Shaping a minibinder for an AraC family regulator

An arginine, the last of four in a row, stands on a helix near aromatic and aliphatic side chains. This mixed surface belongs to the target, an AraC family transcriptional regulator from Paracoccus siganidrum, whose sequence here may cover just one domain.

Target sequence: MSAQFKQCFGVSIFGYLRRRRLEAARELLRREDDSVARIGYRVGFDSPAAFSTAYKRQFGHSPSQETRLAPLRR

Starting minibinder, 83 residues: SSSLLSILESLLSNEEIAEEFASELAKGVKSPKDRIKLLDQFRKEIRVVARKAREGALTPEEVIRSFDKVLVKYFRKIIKRNQ

Predicted structure:
């Protein structure tokens, strides 16, 4: 069943959800005054290290760099 | 194509696929009560998309887009509950 999902959507179910988690995280990093570590946990990562690695792989920069690229919101 | 639409309908009607998505979504849900409620709601909405695909009401692109909208909706609910 997972292979058919990959054939139709171009990624595994896990990969699809990870992309959506990271997209949600980017919005939070840009819009909210919350720590990188807490945002990683909020979107479902088990550790800040795992979050940062996955984030950088998808967007080309770290989550910390994302907060520096966008205005801080309060 | 009609064969892609048939494959998409079959995938979205599959309880194992819905359960895999529900399980991955549940990773972000701390309350067991909230987890059960969100998973049940998610499965119901996915079945609606599958039914529309089976009835020929959606193109394959629309099925994919509808599935994505349901997924984003439930991610936003989970994130909101985790604040």
């Amino acid at each position: 069943m997972s292979a058919q999902f990959k054939q139709c959507f171009g990624v595994s179910i896990f990969g699809y959800l990870r992309r959506r988690r990271l997209e949600a995280a980017r919005e939070l990093l840009r819009r909210e005054d919350d720590s990188v570590a807490r945002i990683g946990y909020r979107v479902g990562f088990d550790s800040p290290a795992a979050f940062s690695t996955a984030y950088k792989r998808q967007f080309g920069h770290s989550p910390s760099q994302e907060t520096r690229l966008a205005p801080l919101r309060r | 194509s009609s064969s892609l639409l048939s494959i998409l309908e079959s995938l979205l009607s599959n309880e194992e696929i819905a359960e895999e998505f529900a399980s991955e979504l549940a990773k972000g849900v701390k309350s067991p009560k909230d987890r059960i409620k969100l998973l049940d709601q998610f499965r119901k909405e996915i079945r609606v998309v599958a039914r529309k695909a089976r009835e020929g009401a959606l193109t394959p692109e629309e099925v994919i887009r509808s599935f994505d909208k349901v997924l984003v909706k439930y991610f936003r609910k989970i994130i909101k509950r985790n604040q």

All structures and binding effects described here are predicted by computation, and none is measured. Each variant is made from the best design so far, called the template, and compared with it. Mutations are always in the binder. The first template is the starting design, which has no reliable placement on the target.

1. Q: What does F21V do, trading a ring in helix 2, with no established contacts, for a small branched side chain?
A: Predicted binding is essentially unchanged, and the template stays. Placement remains uncertain, so contacts offer no explanation.

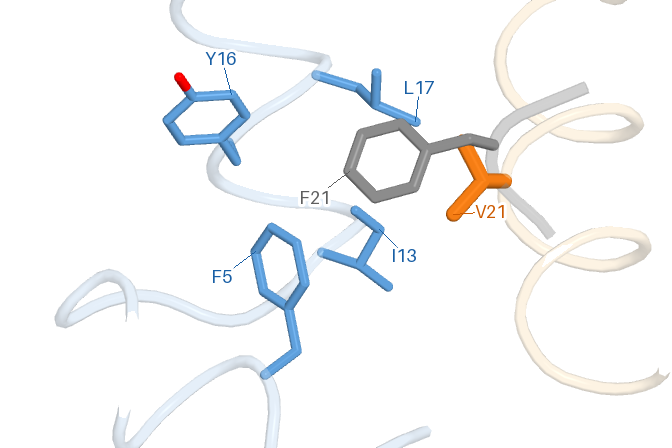
F21V is shown with the old side chain gray, the new one orange, and target Phe5, Ile13, Tyr16 and Leu17 blue. These views use one predicted model apiece and draw its polar contacts as dashes; some don't hold up in repeat predictions, and the text doesn't count them.

2. Q: How do F67Q and D68F fare, moving a phenylalanine one step along helix 4, where neither old residue has known partners?
A: The variant ranks worse and still lacks a dependable placement. Swapping polar and nonpolar positions may disturb the helix's packing face.

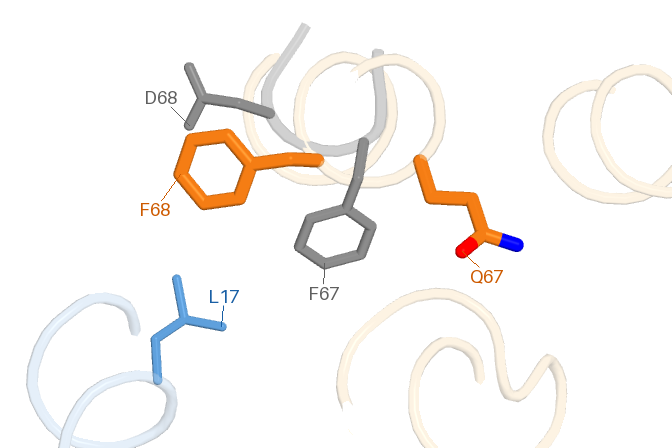
F67Q and D68F appear with target Leu17, the old binder overlaid on the new pose.

3. Q: What follows from L11V in helix 1, N14P in a loop and L71R in helix 4, all at positions with undefined contacts?
A: Predicted affinity decreases, and no clear complex emerges. Losing leucine packing or stiffening the loop could be responsible.

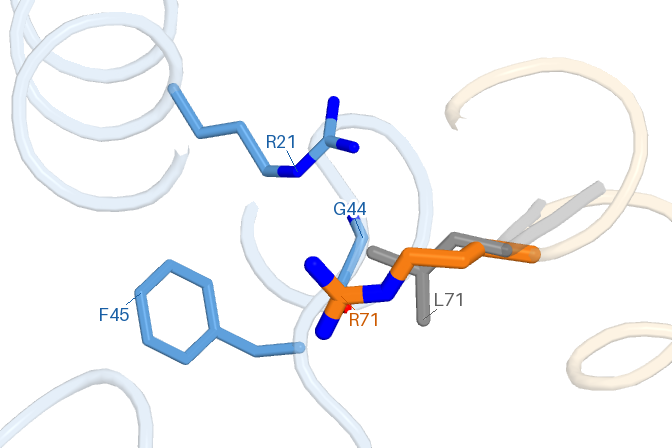
L71R appears with target Arg21, Gly44 and Phe45, the old binder overlaid on the new pose.

4. Q: Binder Asp68 has no assigned partner. What happens when D68E lengthens it by one carbon?
A: The mutation is predicted to be harmful. Placement stays unresolved, but since the charge is preserved, length or shape probably matters here.

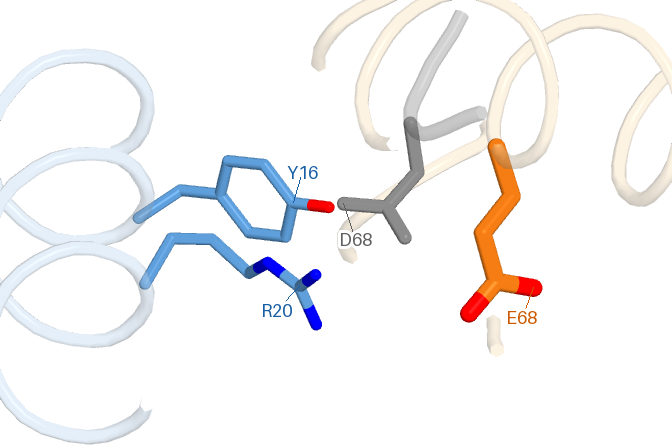
D68E is shown with target Tyr16 and Arg20.

5. Q: What about E16L and I17N in helix 2 together with D68L, again with no known contacts to go on?
A: This variant is expected to be a weaker binder. It exchanges acids for leucines and an isoleucine for an amide, but without a trustworthy complex the cause stays open.

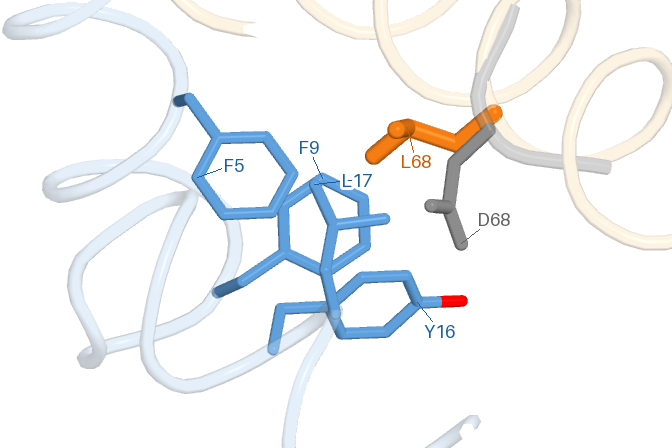
D68L appears with target Phe5, Phe9, Tyr16 and Leu17, the old binder overlaid on the new pose.

6. Q: What does E20A do, trimming a helix 2 glutamate with no established partners to a methyl group?
A: Predicted affinity increases, and this becomes the template. The binder now has a defined placement, with its Ala20 against target Ile13 and Phe14. A small, helix-favoring residue probably suits this nonpolar patch better than a carboxylate that prefers water.

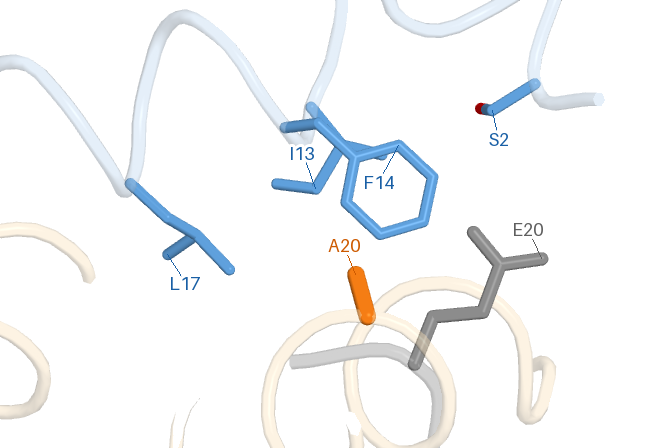
E20A is shown with target Ser2, Ile13, Phe14 and Leu17.

7. Q: Binder Glu24 touches target Leu17 and holds Arg21 by a salt bridge and a backbone hydrogen bond. Binder Arg76 pairs with target Glu27, and binder Asn82 rests on target Arg42, hydrogen bonding to its backbone. How do E24L, R76T and N82D fare?
A: Predicted binding is far weaker, and the defined placement disappears. Disturbing several polar links at once may be the cause, though none is shown to be essential.

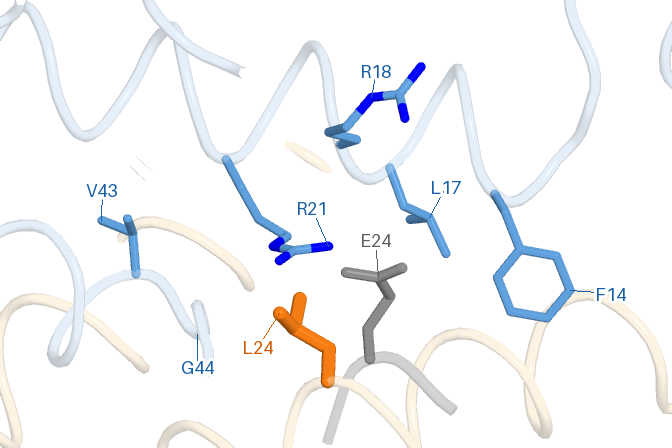
E24L is shown with target residues including Phe14, Leu17 and Arg21.

8. Q: Binder Leu11 lies against target Gln4, Phe5 and Cys8, while binder Gly28 grazes target Arg21 and Gly44. Binder Gln83 touches target Arg42 and makes a backbone hydrogen bond to Arg38. What comes of L11K, G28N and Q83D?
A: The variant ranks far worse and cannot be placed reliably. A lysine charge in largely nonpolar surroundings is one plausible cause.

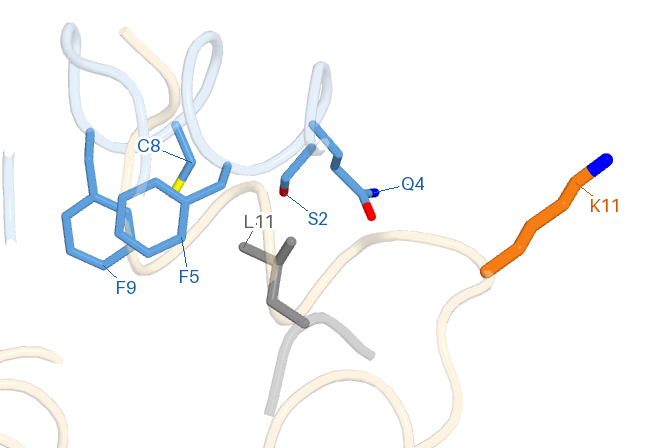
L11K appears with target Gln4, Phe5 and Cys8, the variant overlaid on the earlier pose.

9. Q: Binder Ser3, in helix 1, makes no lasting target contact. What does S3A do?
A: Predicted affinity decreases sharply, and placement becomes uncertain. Contacts do not explain this; the template's modelled arrangement may simply be fragile.

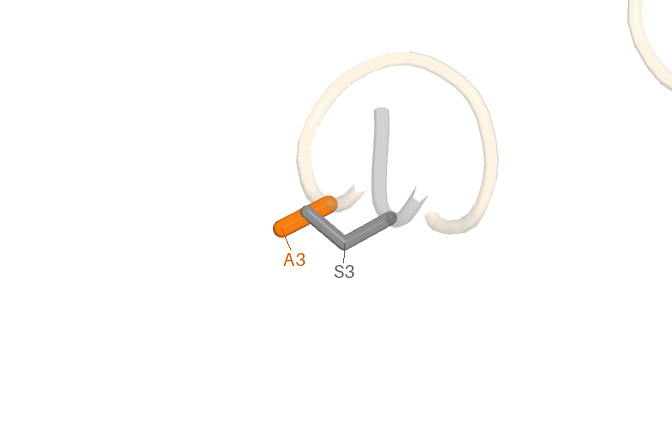
S3A is shown with no target residue near enough to draw.

10. Q: In helix 4, binder Lys69 has no regular partner, while Phe75 leans on target Leu17, Arg20 and Arg21. What follows from K69R and F75I?
A: Predicted binding is stronger, and both enter the template. Binder Ile75 keeps the same partners, and Arg69 stays unengaged. Binder Phe21 gains target Phe5 and Ile13, while binder Glu16 leaves target Ser2. Isoleucine may fit better among the leucine and the arginines' hydrocarbon stems, although neither mutation is tested alone.

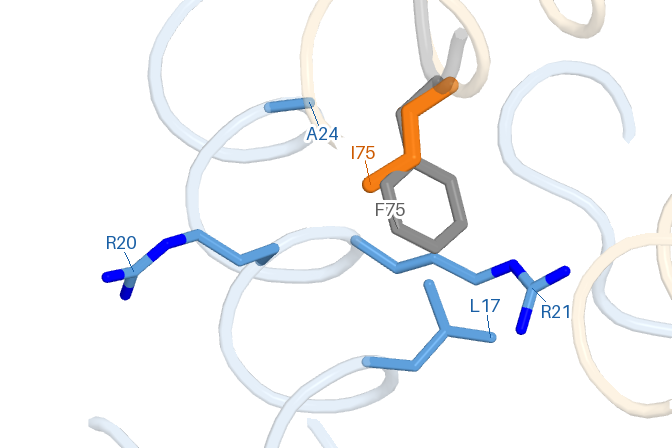
F75I is shown with target Leu17, Arg20, Arg21 and Ala24.

11. Q: Binder Ile7 brushes target Cys8, binder Ile78 skims target Arg42, and binder Gln83 lightly meets target Arg38 and Arg42. How do I7A, I78V and Q83N fare, each shortening a side chain?
A: The variant ranks better and becomes the template. Binder Asn83 hydrogen bonds to target Arg42, while Ala7 and Val78 make no lasting contact. The binder shifts, bringing its Leu11 from target Gln4 and Phe5 onto Ile13, and its Phe21 onto target Phe14. The new bond and the reseating may both contribute.

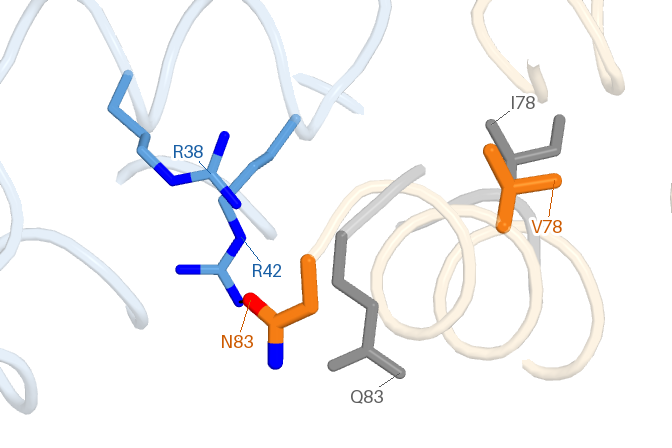
Q83N and I78V are shown with target Arg38 and Arg42.

12. Q: Binder Leu11 now rests on target Ile13. What does the longer, more flexible side chain of L11M do?
A: It is predicted to be very harmful. Binder Met11 meets target Gln4, Phe5 and Phe9 instead, and the binder shifts, losing its Glu24 salt bridge and Leu25 backbone hydrogen bond to target Arg21. Methionine seems to favor another patch at the expense of the existing interface.

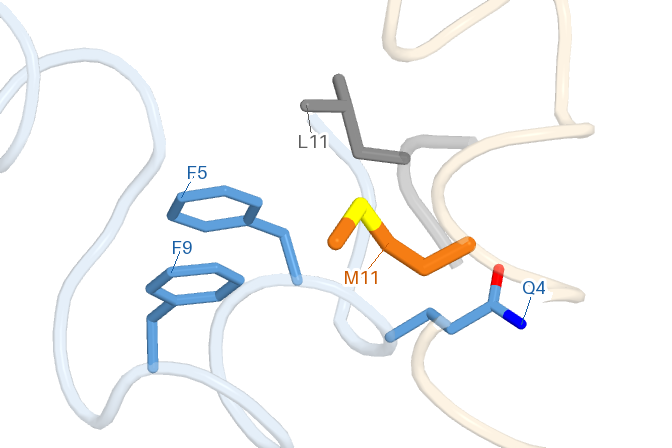
L11M appears with target Gln4, Phe5 and Phe9, the old binder overlaid on the new pose.

13. Q: Binder Ala20 grazes target Phe14, and binder Asn83 hydrogen bonds to target Arg42. Binder Asp68 touches and hydrogen bonds to target Tyr16 and forms a salt bridge with Arg20. What comes of A20E, D68N and N83Q?
A: Predicted affinity decreases. Binder Asn68 keeps target Tyr16 but offers Arg20 only a hydrogen bond. Binder Gln83 touches target Arg42 without bonding, and binder Glu20 meets target Phe14. Weaker polar links and a charge beside a ring could each carry a cost.

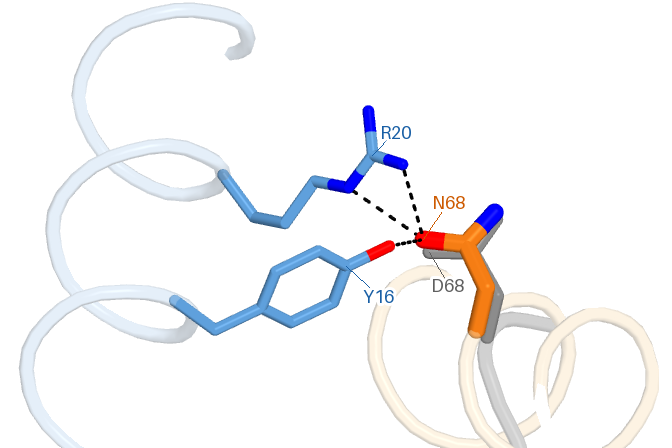
D68N is shown with target Tyr16 and Arg20.

14. Q: Binder Glu24 touches target Phe14 and Leu17, with a salt bridge and backbone hydrogen bond to Arg21. Binder Gly28, in a loop, and Arg81, in helix 4, lack steady partners. What follows from E24S, G28T and R81V?
A: The variant is expected to be a stronger binder and becomes the template. Binder Ser24 gives up the salt bridge but keeps target Phe14 and the backbone bond, and binder Val81 stays unengaged. Binder Thr28 nestles against target Tyr41, Gly44, Phe45 and Asp46, hydrogen bonding with Tyr41. This foothold plausibly outweighs the lost charge pair, though its effect is not isolated.

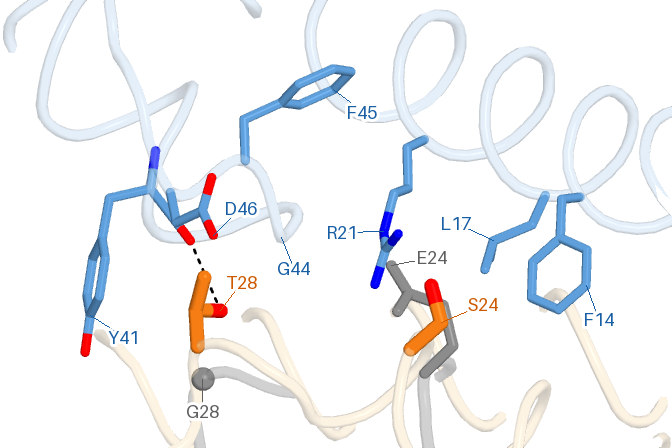
E24S and G28T are shown with target Phe14, Leu17, Arg21, Tyr41, Gly44, Phe45 and Asp46.

15. Q: Binder Asp68 still engages target Tyr16 and Arg20, and binder Val72 lies against that arginine. How do D68E and V72Y fare?
A: Predicted binding is much weaker. Binder Glu68 keeps the hydrogen bond and salt bridge but loses packing against target Tyr16, while binder Tyr72 touches target Arg20 and hydrogen bonds to Glu23. The binder shifts, its Ala7 and Phe21 leaving target Ile13 and its Leu4 leaving target Tyr16. The added bulk may lever it out of position.

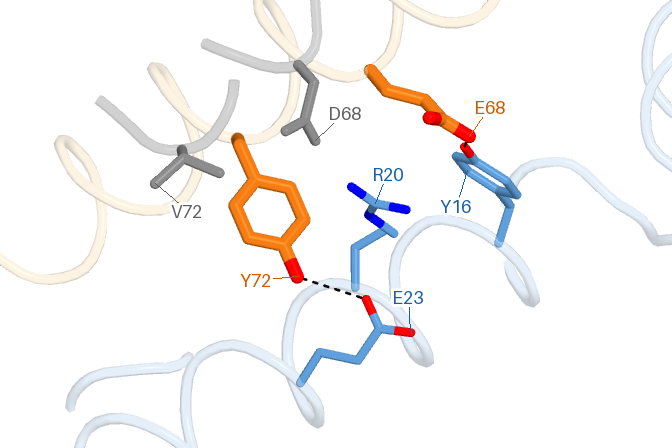
D68E and V72Y are shown with target Tyr16, Arg20 and Glu23.

16. Q: Binder Leu8 only brushes target Ile13, while binder Ser3 and Arg54 have no lasting partners. What do S3A, L8V and R54G do?
A: The variant ranks worse. Binder Val8 meets target Cys8, and the other new residues stay unengaged. The binder shifts, its Leu4, Ala7 and Phe21 losing target Tyr16, Ile13 and Phe14, respectively. Glycine may loosen helix 3, and S3A, unfavorable alone earlier, may also contribute.

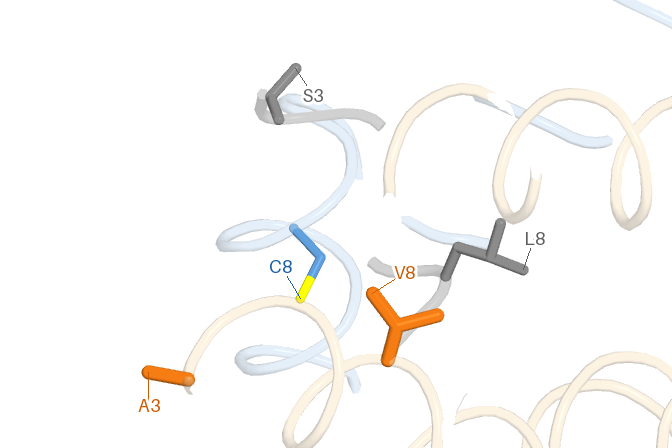
L8V and S3A appear with target Cys8, the old binder overlaid on the new pose.

The best design is variant 14, which ranks far better than the start and has a confidently predicted interface. It carries I7A, E20A, E24S, G28T, K69R, F75I, I78V, R81V and Q83N.

Final sequence: SSSLLSALESLLSNEEIAEAFASSLAKTVKSPKDRIKLLDQFRKEIRVVARKAREGALTPEEVIRSFDRVLVKYIRKVIKVNN

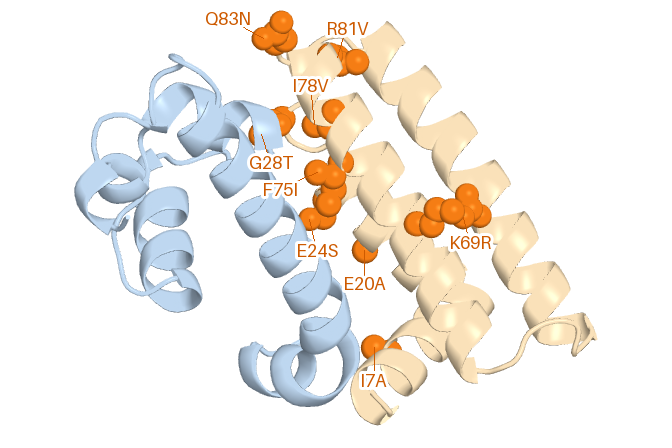
The final complex shows the target in pale blue, the binder in pale orange, and side chains that differ from the start as orange spheres.

The predictions favor a nonpolar cover over target Ile13, Phe14, Tyr16 and Leu17. The binder supplies it through leucines at 4, 11 and 71, phenylalanines at 21 and 67, Ala7 and Ile75. Beside this patch, alanine is preferred to glutamate at binder position 20, the only improvement traced to a single mutation.

Around that core, the predictions favor compact side chains. Binder Asp68 engages target Tyr16 and Arg20, with binder Val72 alongside. The backbones of binder Ser24 and Leu25 hold target Arg21, where a salt bridge appears dispensable. Binder Thr28 offers both packing and hydrogen bonding at target Tyr41 and lies along the nearby loop. Binder Ile79 covers target Leu28, Arg42 and Val43, while binder Asn82 and Asn83 bring short amides to that arginine.

The predictions argue against replacing binder Asp68 or Leu11, even conservatively, and against S3A, for reasons the contacts leave unclear. They also disfavor extra bulk beside target Arg20, and new contacts that come at the price of the hold on target Ile13, Tyr16 or Arg21.